Student: The target is the bacterial ethanolamine utilization protein EutN.

Target sequence: MILARVVGNVFCTIKHPALTGCRLLRVAPENGGPELVAVDIVRAGPGDLVIVQNEGNAARQITGREDIPARQVIVGVVDSIHREA

Starting binder: QRRDFLRRYARFNVAYNTRKGPETVIFKVRFSRTFLRNVRNARRGSGASKRERREFFRSMLRVMMELVRKESGVLSGRGARRAILAMLDAMDF

Modelled complex:
Amino acid sequence: MILARVVGNVFCTIKHPALTGCRLLRVAPENGGPELVAVDIVRAGPGDLVIVQNEGNAARQITGREDIPARQVIVGVVDSIHREA
Amino acid sequence: QRRDFLRRYARFNVAYNTRKGPETVIFKVRFSRTFLRNVRNARRGSGASKRERREFFRSMLRVMMELVRKESGVLSGRGARRAILAMLDAMDF
Repeated sequence: MILARVVGNVFCTIKHPALTGCRLLRVAPENGGPELVAVDIVRAGPGDLVIVQNEGNAARQITGREDIPARQVIVGVVDSIHREA
Repeated sequence: QRRDFLRRYARFNVAYNTRKGPETVIFKVRFSRTFLRNVRNARRGSGASKRERREFFRSMLRVMMELVRKESGVLSGRGARRAILAMLDAMDF
């Protein structure tokens, strides 16, 4: 799993059939590195801080689509973080 | 599918000692119900190996340490790591 920021949507004229009906987002890892495309199952939006599952066959297990070509799934959204004084 | 995430919040209270005294970082995460169910099933031996379970906790530790660091600016000692590990071990999925 990694922590990432949603930077935008992905809009494709042609999608792989297993991605039909999937919401795809661009995410920037918070610790650096290249942007990733992740399947969104939590209705994240641009600017949201998200948790991305990127291990093994997680995308297949979470979506139930055995032929899905995506490896990254947004599984959580950080709604708030604060320090208690 | 779209409504899966709306029903599951996890609130994390991470309390640890710093050189300036005790600090608590609080963060709230909405997780997918499907993701949490798969994690719970894996922890109960429904198909997960011991290695996969260990890798999951290590990944969650890393994410939670990063969240604490972003809010507190302090990620220097064994105290914060130990507090997060204890909380992850007590966490009910």

Tutor: All structures and binding outcomes here come from computed predictions, not measurements.

Student: The first variant carries binder edits p.Phe5Leu and p.Arg62Glu. Phe5 rests on target Val42, and Arg62 hydrogen-bonds to the backbone of target Met1. What happens?

Tutor: The ranking is about level, so the start remains the working design. Leu5 only grazes target Ile41 and Glu62 has no lasting contact, suggesting neither original interaction is essential.

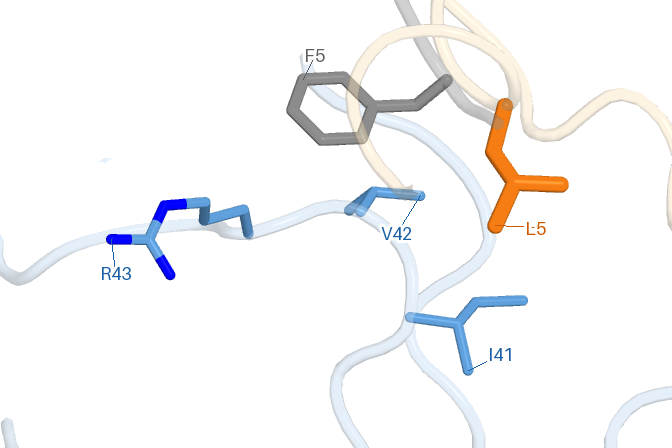
The p.Phe5Leu site near target Ile41, Val42 and Arg43, with the old side chain gray, the new orange and target residues blue. These views use one predicted model apiece and draw its polar contacts as dashes; the discussion ignores those that don't recur across predictions.

Student: What about p.Lys70Glu with p.Ser72Pro? Lys70 lies against target Leu3 and forms a salt bridge with target Glu30; Ser72 brushes target Arg83.

Tutor: Predicted affinity falls. Neither new residue holds a contact. Glutamate may be repelled by target Glu30, though proline could also disturb the binder's loop.

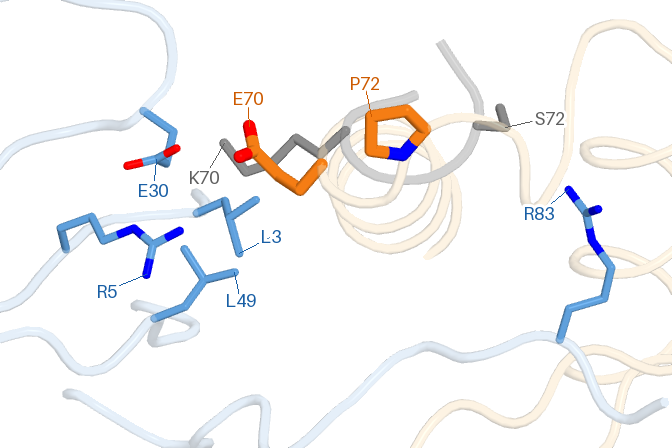
The p.Lys70Glu and p.Ser72Pro sites with target Leu3, Glu30 and Arg83.

Student: And p.Phe12Ala, where the strand residue Phe12 has no stable target contact?

Tutor: It ranks higher and becomes the working design. Ala12 makes no contact either, but binder Arg30 gains bonds to target Arg43 and Asp48, and binder Asn38 to target Gln61. The effect is presumably indirect.

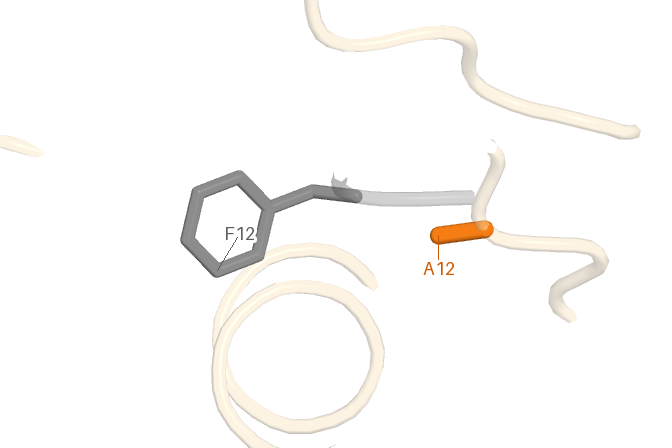
The p.Phe12Ala site, old binder overlaid on the new pose, with no target residue close enough to draw.

Student: In p.Phe31Val, the old ring sits against target Ile51 and Gly76. How does valine fare?

Tutor: This variant ranks lower. Val31 only skims target Val42, Val75 and Gly76, and is probably too short to fill this hydrophobic space.

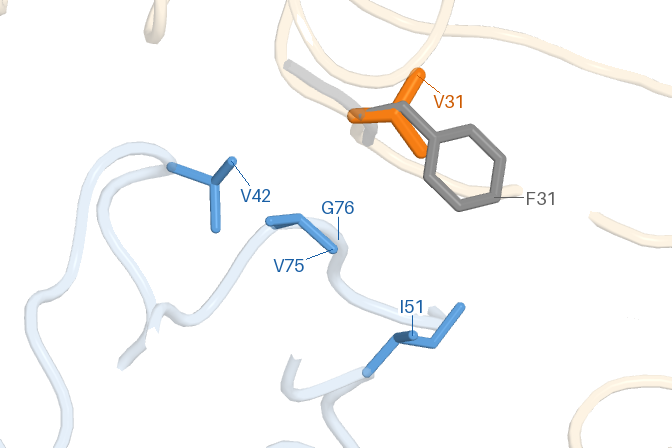
The p.Phe31Val site among target Val42, Ile51, Val75 and Gly76.

Student: Suppose that ring gets p.Phe31Tyr instead, alongside p.Lys70Arg at the salt bridge to target Glu30?

Tutor: Predicted affinity drops. Arg70 keeps the bridge, while Tyr31 meets the patch only loosely. Its hydroxyl may suit the nonpolar surroundings poorly, but the edits aren't separated.

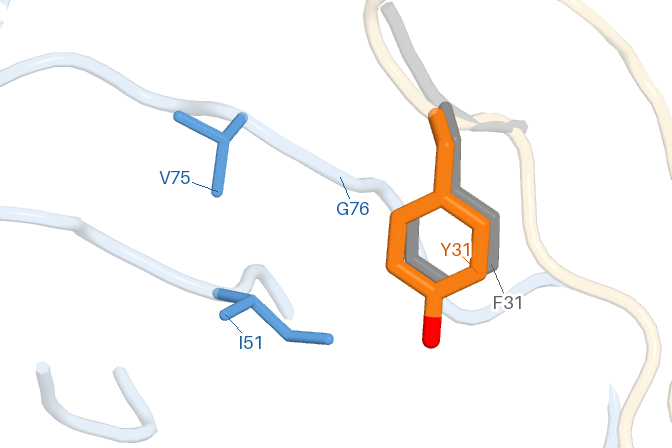
The p.Phe31Tyr site beside target Ile51, Val75 and Gly76.

Student: Next come p.Glu23Val and p.Glu71Ala, both in loops. Glu23 pairs with target Arg83, and Glu71 touches target Leu49 and Ile81.

Tutor: The ranking hardly moves, and the working design stays. Val23 loses the salt bridge, while Ala71 touches target Ile81 and His82. Either the charges matter little or the effects cancel.

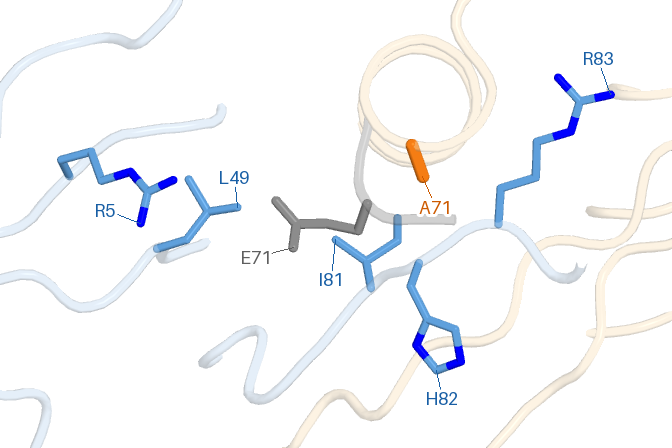
The p.Glu71Ala site near target Leu49, Ile81, His82 and Arg83.

Student: What of p.Val29Phe with p.Asn38Tyr? Val29, on a strand, contacts target Val78; Asn38, on a helix, hydrogen-bonds to target Gln61.

Tutor: Predicted affinity rises sharply, and both enter the working design. Phe29 stays on target Val78, while Tyr38 spreads across the target helix at Ala58, Gln61 and Ile62. Binder Thr34 and Phe35 also gain contacts with that isoleucine. Larger rings plausibly bury more surface, though neither earns the credit alone.

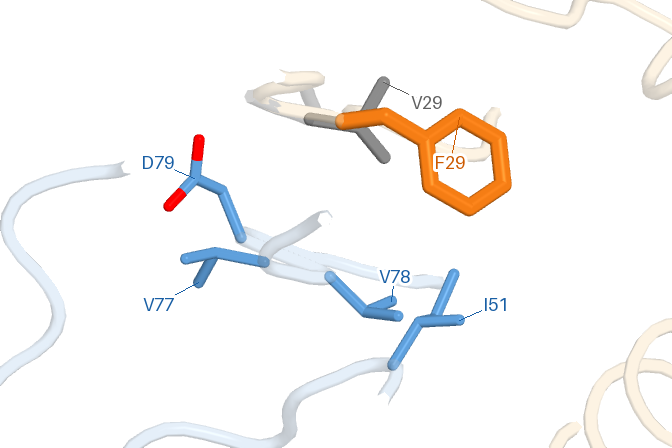
The p.Val29Phe site with target Ile51, Val77, Val78 and Asp79.

Student: Then p.Ile26Thr and p.Phe27Val? Ile26 pairs its backbone with target His82 and leans on that residue and target Glu84. Phe27 covers target Ile81.

Tutor: The pair ranks lower. Thr26 keeps only the backbone bond, and Val27 still reaches target Ile81. Smaller side chains likely shield the paired strands less well.

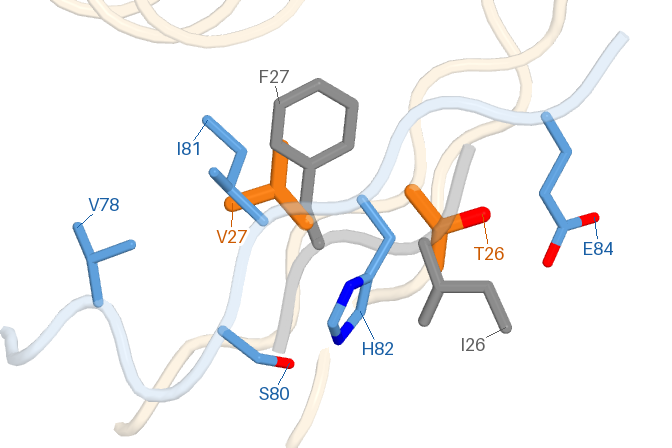
The p.Ile26Thr and p.Phe27Val sites along target Ile81, His82 and Glu84.

Student: How about p.Arg3Ile with p.Phe35Val? Arg3 has no regular target partner, while Phe35 touches target Met1, Ile62 and Val75.

Tutor: Predicted affinity falls steeply. Ile3 finds no partner, and Val35 retains just target Val75. Losing a ring that spans this hydrophobic cluster is the likelier cause.

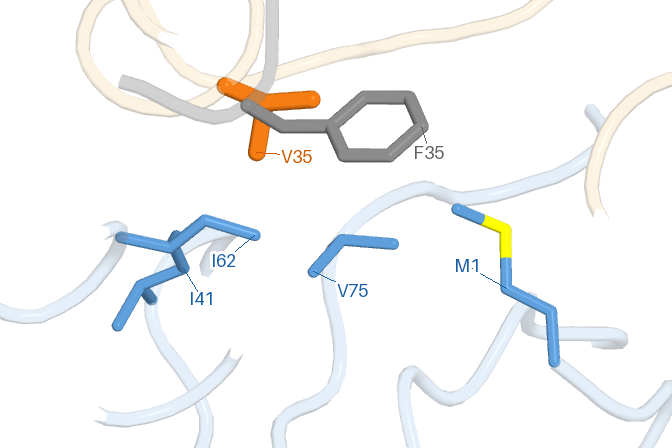
The p.Phe35Val site among target Met1, Ile62 and Val75.

Student: Consider p.Lys28Asn and p.Ser32Ala. Lys28 makes backbone bonds with target Asp79 and Ser80; Ser32 makes one with target Val75 and touches target Ile41.

Tutor: This ranks lower, although those contacts survive and Asn28 adds a hydrogen bond to target Ser80. The contacts offer no clear explanation.

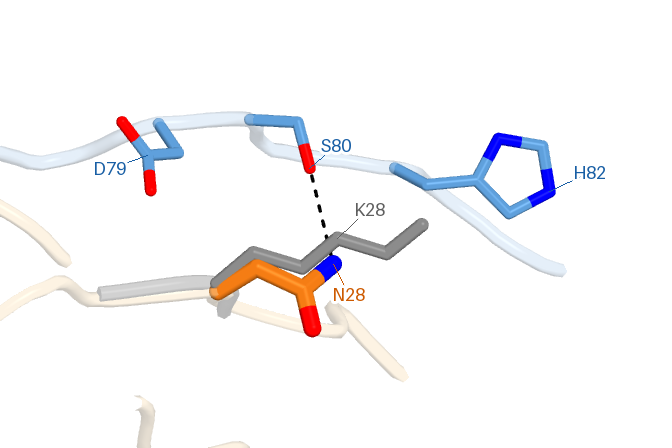
The p.Lys28Asn site facing target Asp79, Ser80 and His82.

Student: What does p.Ile26Thr do alone, where isoleucine lies over target His82 and Glu84?

Tutor: It lowers predicted affinity. The backbone bond persists, but the side-chain packing goes, as does binder Arg11's salt bridge to target Glu84. Isoleucine's nonpolar bulk seems to matter in itself.

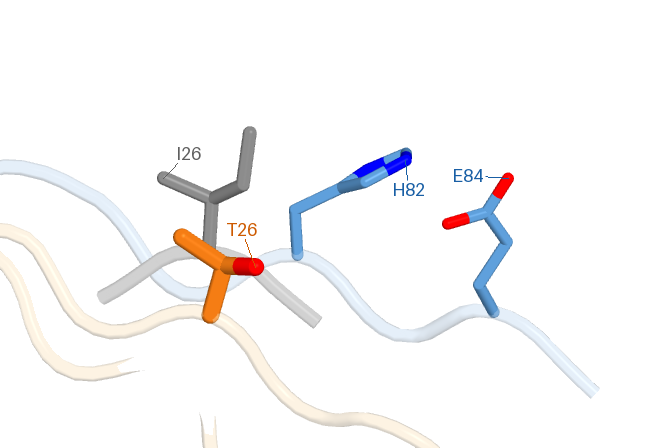
The p.Ile26Thr site beside target His82 and Glu84.

Student: And p.Gln1His with p.Glu71Ala? Gln1 has no settled contact; Glu71 now touches target Ile81 and forms a salt bridge with target Arg83.

Tutor: The variant ranks higher, and both edits join the working design. His1 remains unengaged and Ala71 just brushes target Ile81, so contacts don't account for the gain. The earlier variant containing p.Glu71Ala ranks level, with a different partner edit and background.

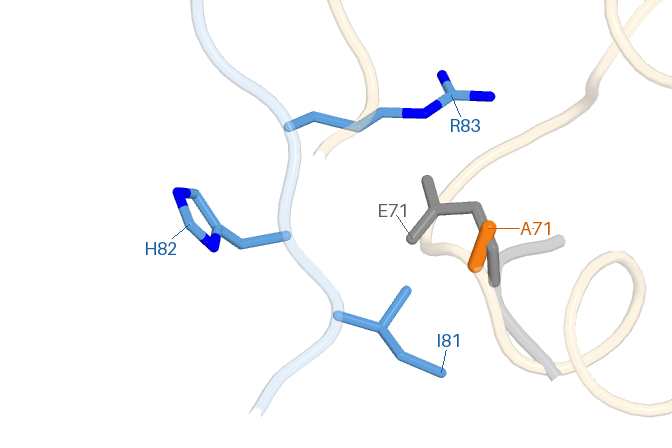
The p.Glu71Ala site near target Ile81, His82 and Arg83.

Student: With p.Leu67Trp, the old helix residue nestles against target Leu3 and Val78. What follows?

Tutor: A large fall in predicted affinity. Trp67 touches target Leu3 and Ile81, and binder Arg30 loses its bonds to target Val42, Arg43 and Asp48. The bulky ring probably shifts the binder's seating.

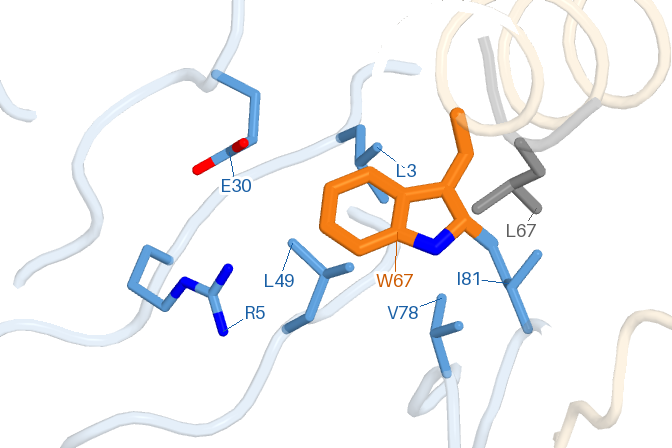
The p.Leu67Trp site among target Leu3, Val78 and Ile81.

Student: What about p.Arg11Gln plus p.Leu75Val? Arg11 pairs with target Glu84, and Leu75 lightly touches target Arg83.

Tutor: Together they rank lower. Neither replacement keeps a contact, and binder Arg30 again loses bonds to the target backbone. The missing charge pair may contribute.

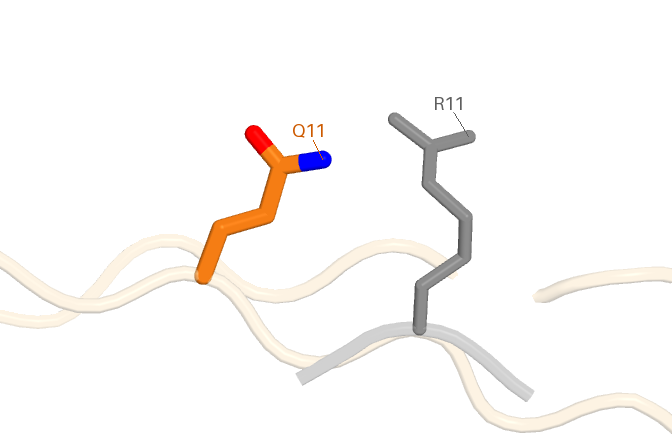
The p.Arg11Gln site, old binder overlaid on the new pose, with no target residue near enough to show.

Student: Take p.Phe27Ile with p.Lys28Asn. Phe27 sits on target Ile81, and Lys28 bonds through its backbone to target Asp79 and Ser80.

Tutor: Predicted affinity declines. Those contacts remain and Asn28 again adds its bond to target Ser80, but binder Arg30 lets go of target Val42 and Arg43. Which edit is responsible is unclear.

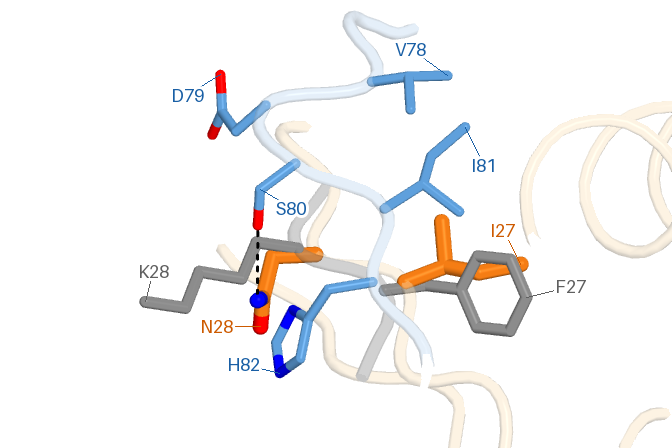
The p.Phe27Ile and p.Lys28Asn sites along target Asp79, Ser80 and Ile81.

Student: And p.Lys28Leu at that same backbone pairing, with p.Phe56Met, where the ring meets target Met1 and Gln53?

Tutor: That ranks far lower. Leu28 preserves the pairing, but Met56 only grazes target Met1 and Glu55. Losing the ring's broad face may hurt, as may removing a positive charge near target Asp79.

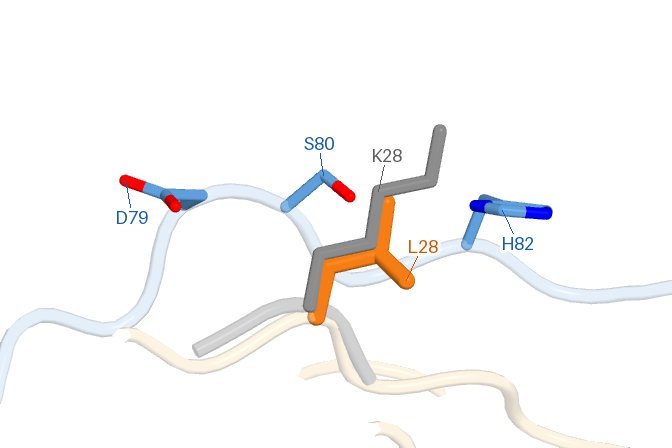
The p.Lys28Leu site opposite target Asp79, Ser80 and His82.

Student: Which design is best overall?

Tutor: The one carrying p.Gln1His, p.Phe12Ala, p.Val29Phe, p.Asn38Tyr and p.Glu71Ala. It ranks far higher than the start, with a confidently predicted interface.

Final binder: HRRDFLRRYARANVAYNTRKGPETVIFKFRFSRTFLRYVRNARRGSGASKRERREFFRSMLRVMMELVRKASGVLSGRGARRAILAMLDAMDF

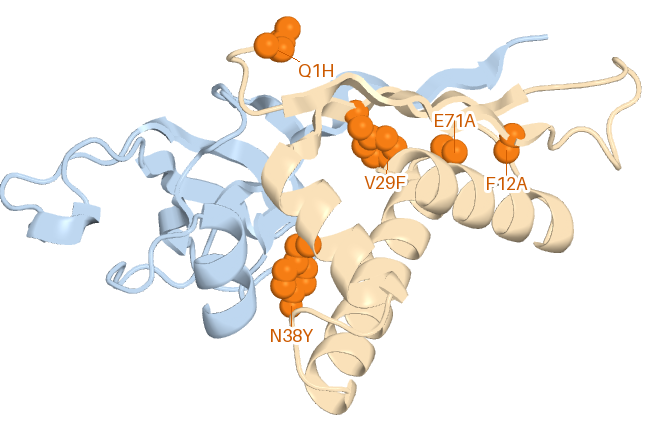
The whole final complex, target pale blue and binder pale orange, with side chains changed from the start as orange spheres.

Student: So what does this target want?

Tutor: The predictions favor a binder strand, residues 24 to 32, paired with the target's backbone between Val75 and Glu84. It works best with nonpolar Ile26 and aromatic Phe27, Phe29 and Phe31, while binder Arg30 reaches target Asp48 and Asp79.

On the binder's helices, they favor rings at 35 and 56 around target Met1, tyrosine at 38 against the target helix, and a leucine-sized residue at 67. Positive charges at binder 11, 28 and 70 appear worth keeping, as do the rings, though most of this evidence comes from paired edits.

They argue against shrinking the interface's hydrophobic side chains, putting tryptophan at binder 67, or facing target Glu30 with another acid.